Researcher: The target is the osmotically inducible protein OsmC from Flammeovirga: MKIELKRVSEGVRFEATSEEGNTLHIDAGKGKMDGMGQGSAFSPMQLVLTGVAGCAVFDLIHILKKQRQDVKDVKINVEGDRKDATPSPFEKVNIHFDLYGDIDEKKASRAVELAVEKYCSVAEMVKSTATITHSYTVIK

The starting design is a 66-residue minibinder: GRAEYERIIRAIDPELADDFLDSIDYNRAMHRIPPSEELVAELALIIYDTDEEAEEFIRKLRAAVN

Predicted complex (target, then binder):
Amino acid sequence: MKIELKRVSEGVRFEATSEEGNTLHIDAGKGKMDGMGQGSAFSPMQLVLTGVAGCAVFDLIHILKKQRQDVKDVKINVEGDRKDATPSPFEKVNIHFDLYGDIDEKKASRAVELAVEKYCSVAEMVKSTATITHSYTVIK
Amino acid sequence: GRAEYERIIRAIDPELADDFLDSIDYNRAMHRIPPSEELVAELALIIYDTDEEAEEFIRKLRAAVN
């Protein structure tokens, strides 16, 4: 697996391109790096949070399907707290899933646990330096 | 291997066998996890509606693998 990044602004906005040609953008926060950051795209640390949530949700959807739960929609809120140090990795990450549909609570609880704690490769990488917690709400 | 587990699973529960095999193939593709007795036992806990049904499947699985 490989990606390419190239600078696409006079500041510090970069475009990342996958082997398949999919793109995303990164930037530094507005006013950061002596004003070169414009806050115009995701920060690198925000992409780490996005990766954890995305990885977990693929497994969650697969597991809920195998449990024969009819999930209508999934919404995710991810929060990360950074260590007060240099470097400053995440030390806490919480993933909250809103599960829309007529979903059994025991099955939802088990599916979220398996997706985040057992199967998510990105969560496995992150938990070497962070505590990962999860929660869910079933919304009918 | 995958072929051996397919034969065993189809013998135990032909109605749900495709769900097991779909999950075996998903785990191989997404996580690079080969099929094993342990993986198939965990899938039973996901696929069956009750732990009692899953445990009955697991007993038959273990007998067939040994």

How does it sit?

Modeller: All structures and binding changes here are computed, not measured in a laboratory. The binder's second helix lies along target Phe58, Asp59, His62 and Lys66 and reaches target Tyr119. Its third helix meets target Leu114 and Lys118, and the following loop pairs with target Arg68 and Lys107. Each variant is compared with the parent, the best design so far.

Researcher: Describe how p.Tyr26Ser is predicted to bind.

Modeller: More weakly than the parent. In the second helix, Tyr26 hydrogen-bonds to target Asp59 and the Phe58 backbone and rests against His62. Serine keeps a hydroxyl but probably lacks the reach, and the variant has no reliable placement.

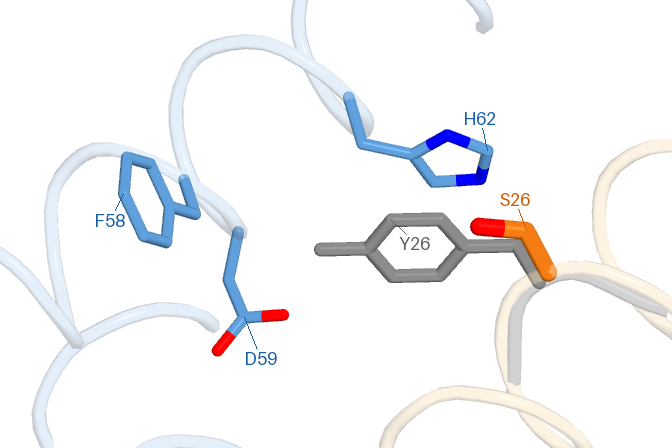
The p.Tyr26Ser variant laid onto the parent's pose, with the old side chain gray, the new one orange, and target Phe58, Asp59 and His62 blue. In every panel, a dashed line is a polar contact in that particular model; the text goes by what most predictions agree on, which may be fewer bonds.

Researcher: Would one anticipate p.Glu42Tyr to bind less well?

Modeller: Yes, weaker binding is anticipated. Glu42, in the third helix, forms a salt bridge with target Lys118. Tyrosine removes that charge, a plausible cause, though the new pose is too uncertain to interpret.

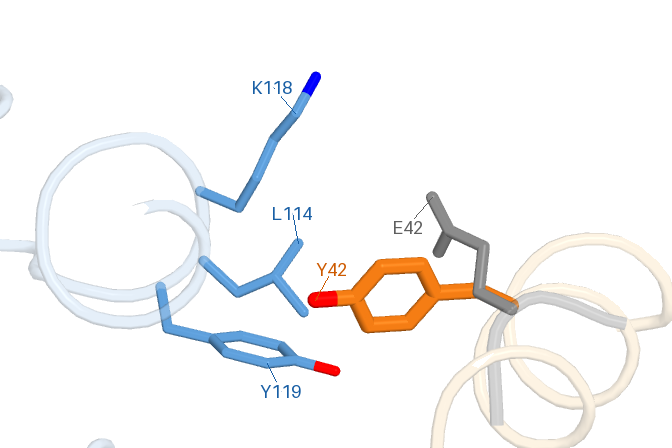
The p.Glu42Tyr replacement with target Leu114, Lys118 and Tyr119.

Researcher: Claim: p.Asn27Tyr is a better predicted binder. Agree or disagree?

Modeller: Agree, and it becomes the parent. Asn27, in the second helix, only grazes target Tyr119, whereas tyrosine packs against it, probably helped by its broad ring. Binder His31 also gains contacts with target Asp59, Cys120 and Ser121.

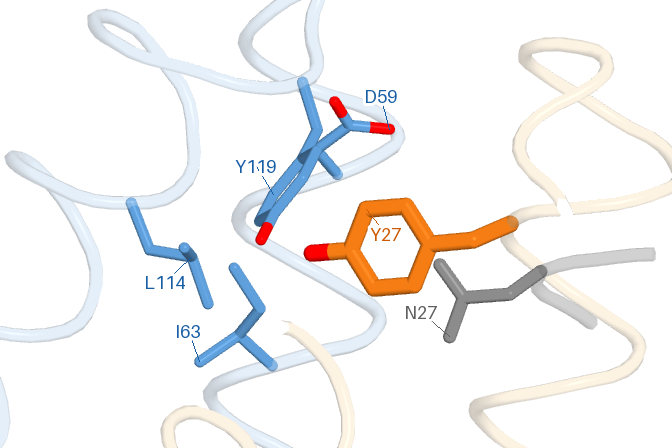
The p.Asn27Tyr replacement with target Asp59, Ile63, Leu114 and Tyr119.

Researcher: Is p.Ser23His/p.Ile47Glu likely to strengthen binding?

Modeller: No, it probably weakens it greatly. Ser23, in the second helix, hydrogen-bonds to target His62, and the backbone of Ile47, in the third, bonds to target Arg68. No dependable pose emerges, and either replacement could be responsible.

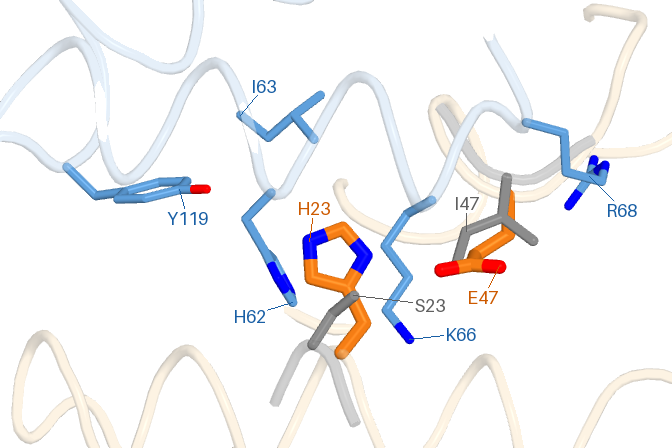
The p.Ser23His/p.Ile47Glu replacements with target His62, Ile63, Lys66, Arg68 and Tyr119.

Researcher: In what direction, if any, would p.His31Gln/p.Ile33Met move predicted binding?

Modeller: Sharply downward. His31, in the second helix, hydrogen-bonds to target Asp59, Ser121 and the Tyr119 backbone, while Ile33, in the next loop, leans on that tyrosine. More flexible side chains may hold this arrangement poorly, but the pose is uncertain and their effects cannot be separated.

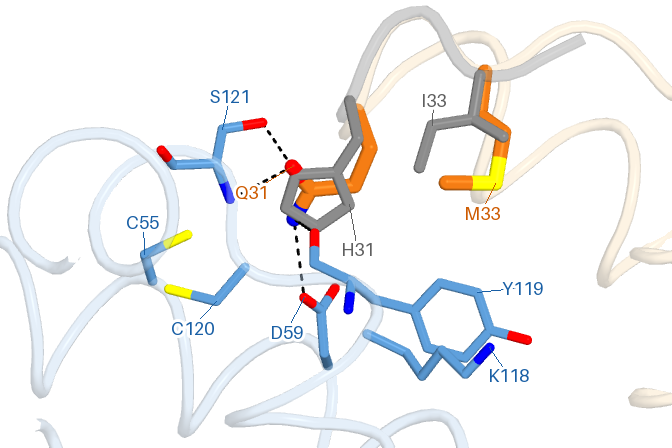
The p.His31Gln/p.Ile33Met replacements with target Cys55, Asp59 and Lys118 through Ser121.

Researcher: So if I introduce p.Ile46Thr/p.Asp49Asn, does modelled binding go down?

Modeller: No, it holds about steady, and the parent stays. In the third helix, Ile46 packs against target Ile63, Gln67 and Leu114, whereas threonine meets Lys66. In the loop, Asn49 trades aspartate's salt bridges with target Arg68 and Lys107 for a hydrogen bond to Arg68. Gains elsewhere, including a bridge from binder Glu42 to target Arg110, may compensate.

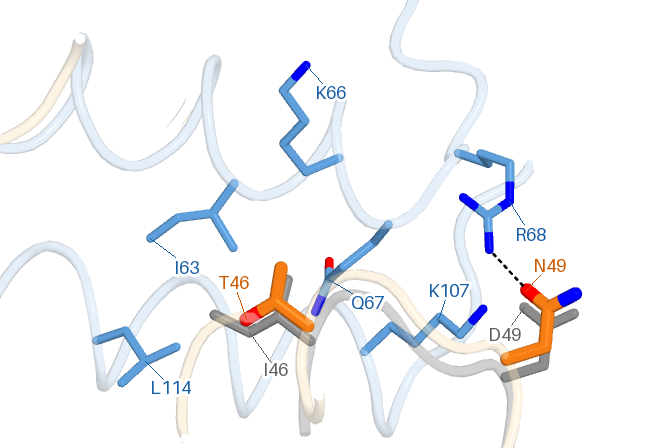
The p.Ile46Thr/p.Asp49Asn replacements with target Ile63, Lys66, Gln67, Arg68, Lys107 and Leu114.

Researcher: How does p.Leu45His/p.Tyr48Phe compare in predicted binding?

Modeller: It is about level, so the parent stands. Leu45, in the third helix, bonds through its backbone to target Arg110, which histidine only brushes. Either ring at loop position 48 scarcely reaches target Arg68. Both side chains seem peripheral.

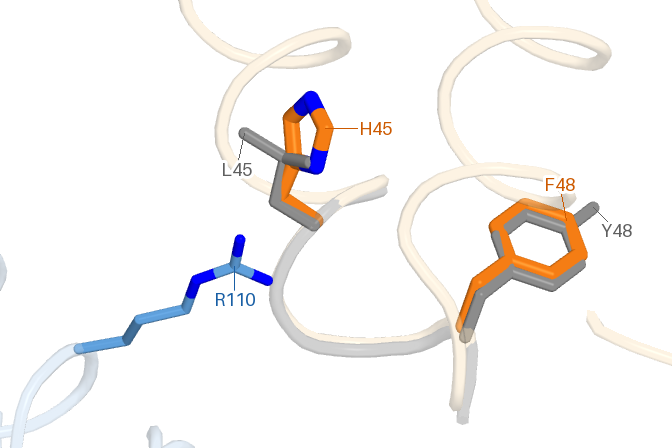
The p.Leu45His/p.Tyr48Phe replacements with target Arg110.

Researcher: Would one expect p.Glu42Asp/p.Ile46Thr to bind less well?

Modeller: No, better binding is expected, and both carry forward. Asp42 keeps the salt bridge to target Lys118 and adds a hydrogen bond to Tyr119. Thr46 leaves target Ile63, packs against Gln67, Arg110 and Leu114, and bonds to Gln67 through its backbone. Target Arg68 switches from binder Ile47 and Asp49 to Asp19. Shorter side chains may seat this helix better, though neither is tested alone.

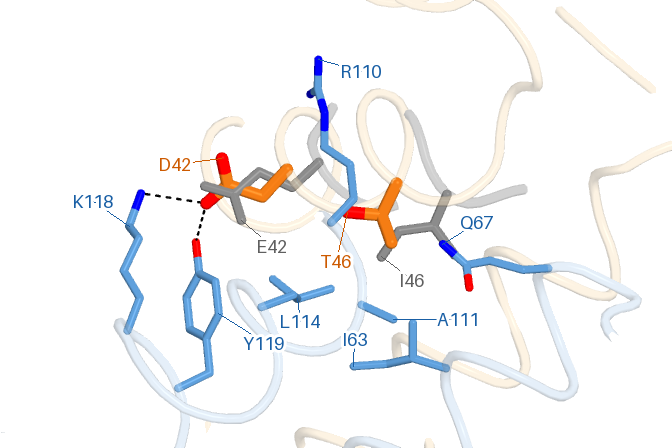
The p.Glu42Asp/p.Ile46Thr replacements with target Ile63, Gln67, Arg110, Ala111, Leu114, Lys118 and Tyr119.

Researcher: Claim: p.Leu16Glu/p.Leu45Ile improves predicted binding. Agree?

Modeller: Disagree; it is predicted to bind worse. Position 16, in the second helix, goes from grazing target Arg68 to a salt bridge with it, and Ile45 packs against target Arg110 in place of the backbone bond. These contacts do not readily explain the decline.

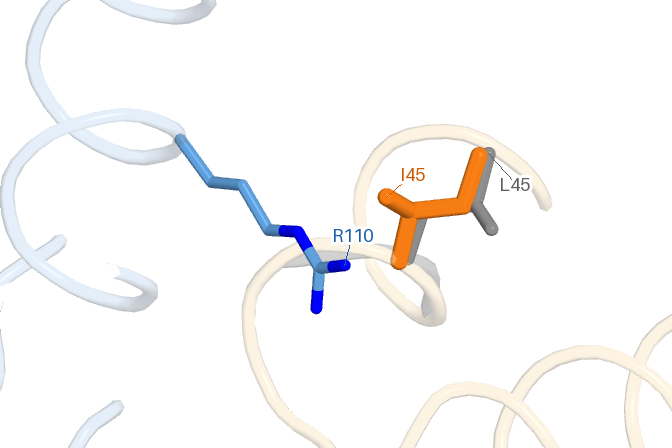
The p.Leu45Ile replacement with target Arg110.

Researcher: Is p.Glu38Arg likely to strengthen binding?

Modeller: No, it probably weakens it. Glu38, in the third helix, pairs with target Lys118. Arginine loses that bridge and only skims target Tyr119, presumably because a positive charge is a poor partner for lysine.

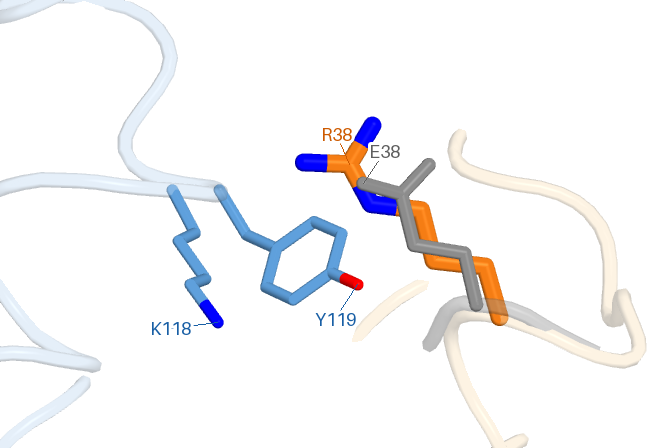
The p.Glu38Arg replacement with target Lys118 and Tyr119.

Researcher: Which way, if any, would p.Tyr26Trp/p.Asp42Glu move computed binding?

Modeller: Far downward. Trp26 packs against target Phe58 and His62 and still bonds to Asp59, but loses tyrosine's hydrogen bonds to the target backbone. Glu42 keeps target Lys118 but gives up Tyr119. Either loss could matter.

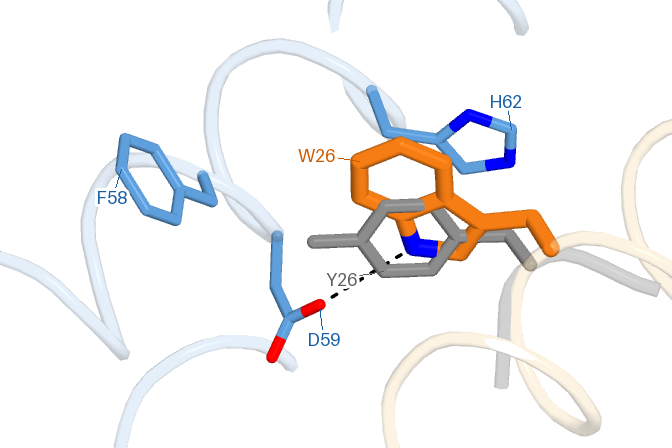
The p.Tyr26Trp replacement with target Phe58, Asp59 and His62.

Researcher: If I introduce p.His31Thr, does predicted binding go down?

Modeller: Yes, it drops steeply. Threonine makes only glancing contact with target Asp59, Tyr119 and Ser121. It appears too short to reproduce histidine's hydrogen bonds and packing.

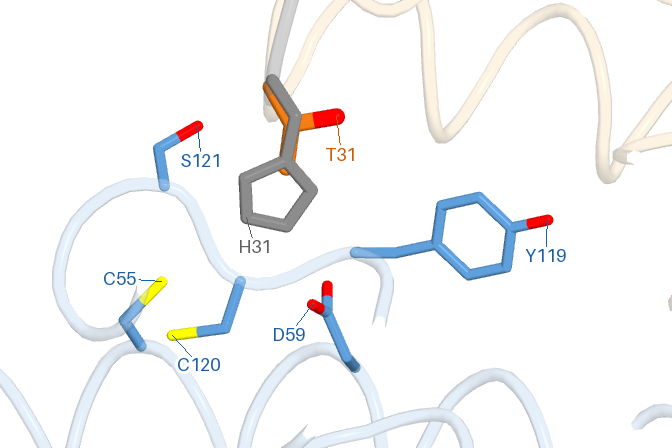
The p.His31Thr replacement with target Cys55, Asp59, Tyr119, Cys120 and Ser121.

Researcher: Describe the predicted binding of p.Tyr26Val.

Modeller: It is much weaker than the parent's. Valine still packs against target His62 but loses the hydrogen bonds to Phe58 and Asp59. As with serine, this suggests that the site needs tyrosine's long, polar-tipped ring.

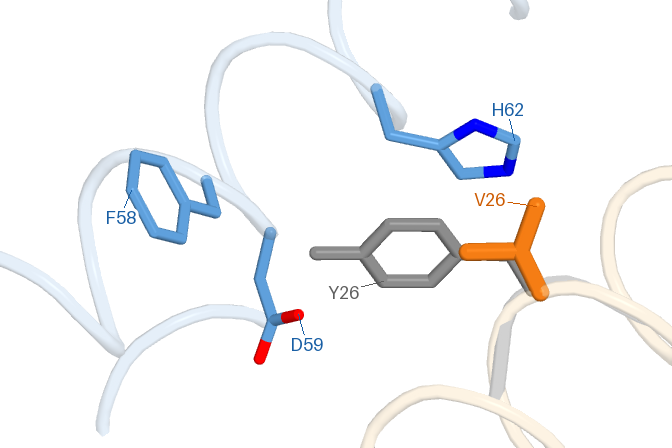
The p.Tyr26Val replacement with target Phe58, Asp59 and His62.

Researcher: Would one anticipate weaker binding from p.Leu16Ile?

Modeller: No, comparable binding is anticipated, and the parent is kept. Leucine hardly reaches target Arg68 and isoleucine has no lasting contact, so there seems little to lose.

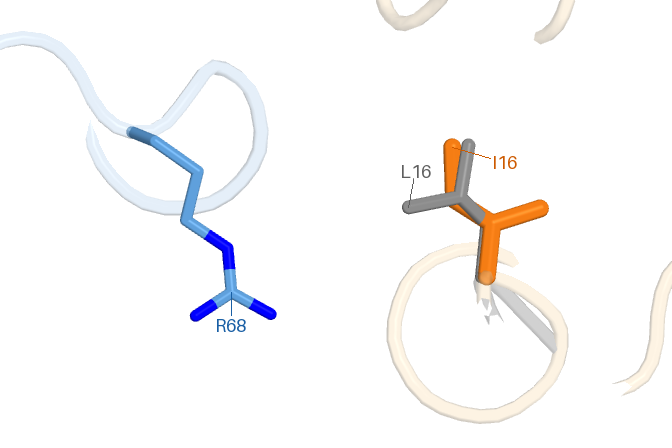
The p.Leu16Ile replacement with target Arg68.

Researcher: Claim: p.His31Lys binds better in the predictions. Agree or disagree?

Modeller: Disagree; it comes out far worse. Lysine forms a salt bridge with target Asp59 and bonds to the Cys55 backbone, but abandons Tyr119, Cys120 and Ser121. Charge pairing apparently cannot replace histidine's link between these two stretches of the target.

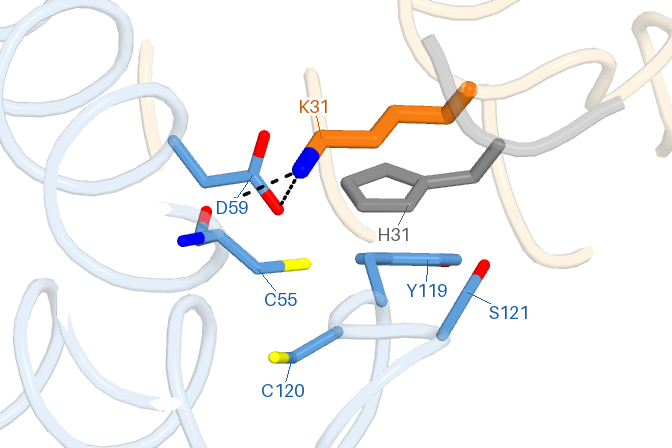
The p.His31Lys replacement with target Cys55, Asp59, Tyr119, Cys120 and Ser121.

Researcher: Is p.Glu38Ala/p.Asp51Tyr likely to strengthen binding?

Modeller: No, it probably weakens it. Ala38 loses the bridge to target Lys118. Asp51, in the fourth helix, pairs with target Lys106 and Arg110, while tyrosine makes no lasting contact. Removing acids from this positive surface is a plausible cause, though each one's share is unknown.

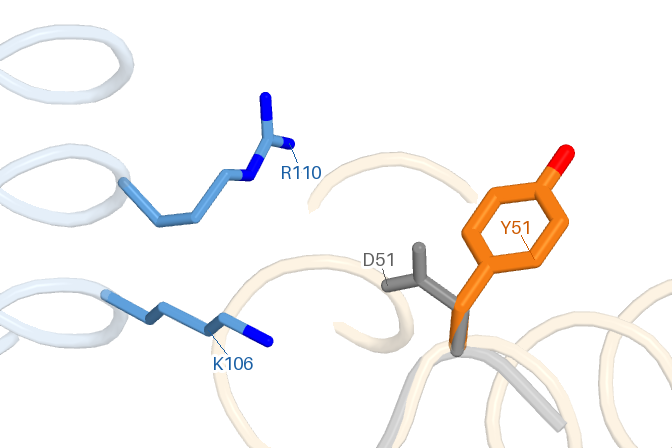
The p.Asp51Tyr replacement with target Lys106 and Arg110.

Researcher: In what direction, if any, would p.Asp19Tyr/p.Tyr26Gln move predicted binding?

Modeller: Steeply downward. Asp19, in the second helix, bridges to target Lys66 and Arg68, and Tyr26 holds target Phe58, Asp59 and His62. The variant removes both the charge and that ring and has no trustworthy pose, so neither can be singled out.

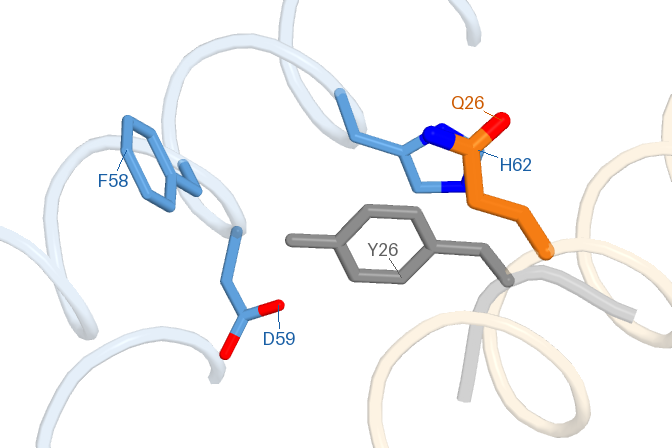
The p.Tyr26Gln replacement with target Phe58, Asp59 and His62.

Researcher: So with p.His31Phe, does modelled binding go down?

Modeller: Yes, it falls a long way. Phenylalanine packs against target Asp59 but has no ring nitrogens for hydrogen bonding, and the contacts with target Tyr119 through Ser121 vanish. A ring alone seems insufficient.

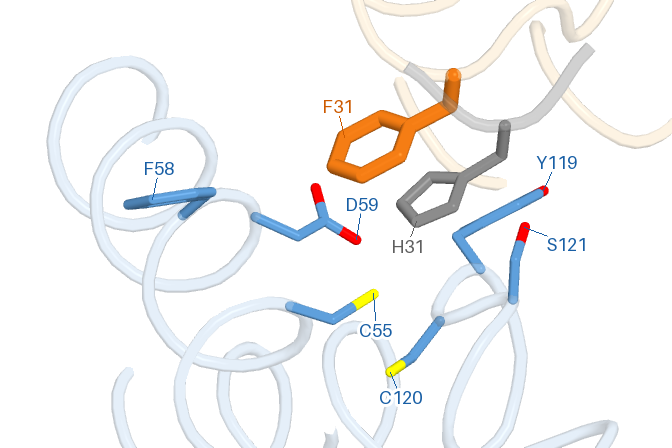
The p.His31Phe replacement with target Cys55, Phe58, Asp59, Tyr119, Cys120 and Ser121.

Researcher: Describe how p.Arg28Tyr is predicted to bind.

Modeller: More tightly than the parent, so it is kept. Neither residue at this second-helix position makes lasting contact with the target, so direct contacts do not explain the gain. The effect may be indirect: binder Glu38, Asp42 and Thr46 gain packing against target Lys118, Leu114 and Ile63 respectively, while Thr46 leaves target Gln67 and Asp19 leaves target Arg68.

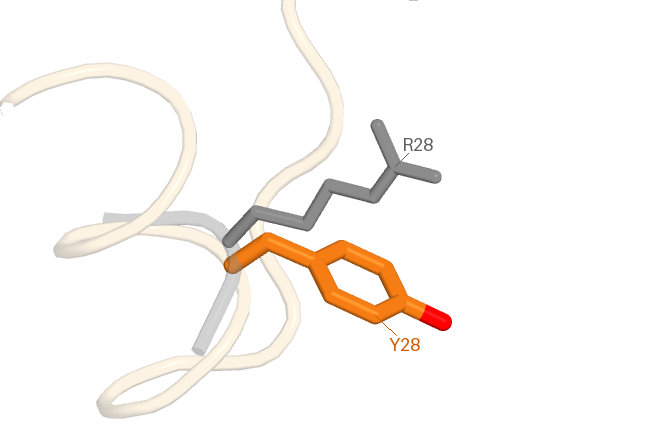
The p.Arg28Tyr replacement, with no target residue close enough to draw.

Researcher: Which design is best overall?

Modeller: The one carrying p.Asn27Tyr/p.Arg28Tyr/p.Glu42Asp/p.Ile46Thr, which has a confidently modelled interface and is predicted to bind far better than the starting design: GRAEYERIIRAIDPELADDFLDSIDYYYAMHRIPPSEELVADLALTIYDTDEEAEEFIRKLRAAVN

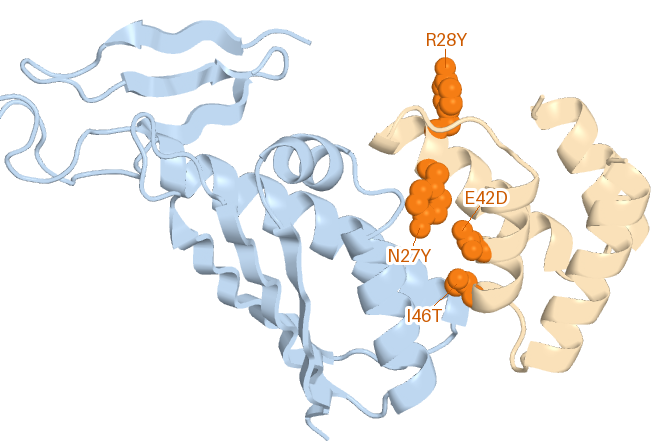
The final complex, with the target pale blue, the binder pale orange, and side chains that differ from the start as orange spheres.

Researcher: What does this target want from a binder?

Modeller: The predictions favor side chains that both pack and hydrogen-bond around target Asp59. Binder Tyr26 reaches the target backbone there, and binder His31 links Asp59 to target Tyr119 through Ser121. Every variant altering either fares worse. An aromatic residue at binder position 27 suits target Tyr119.

Around that core, the predictions favor acids facing positive charges: binder Glu38 and Asp42 for target Lys118 and, on less direct evidence, binder Asp19, Asp22, Asp49 and Asp51 for target Lys66, Arg68, Lys106, Lys107 and Arg110. The shorter Asp42 and Thr46 are favored as a pair, and Tyr28 for unclear reasons.

The changes to avoid are replacing Tyr26 or His31, removing or reversing the charges facing target Lys118, and adding a salt bridge at the expense of a well-fitted set of hydrogen bonds.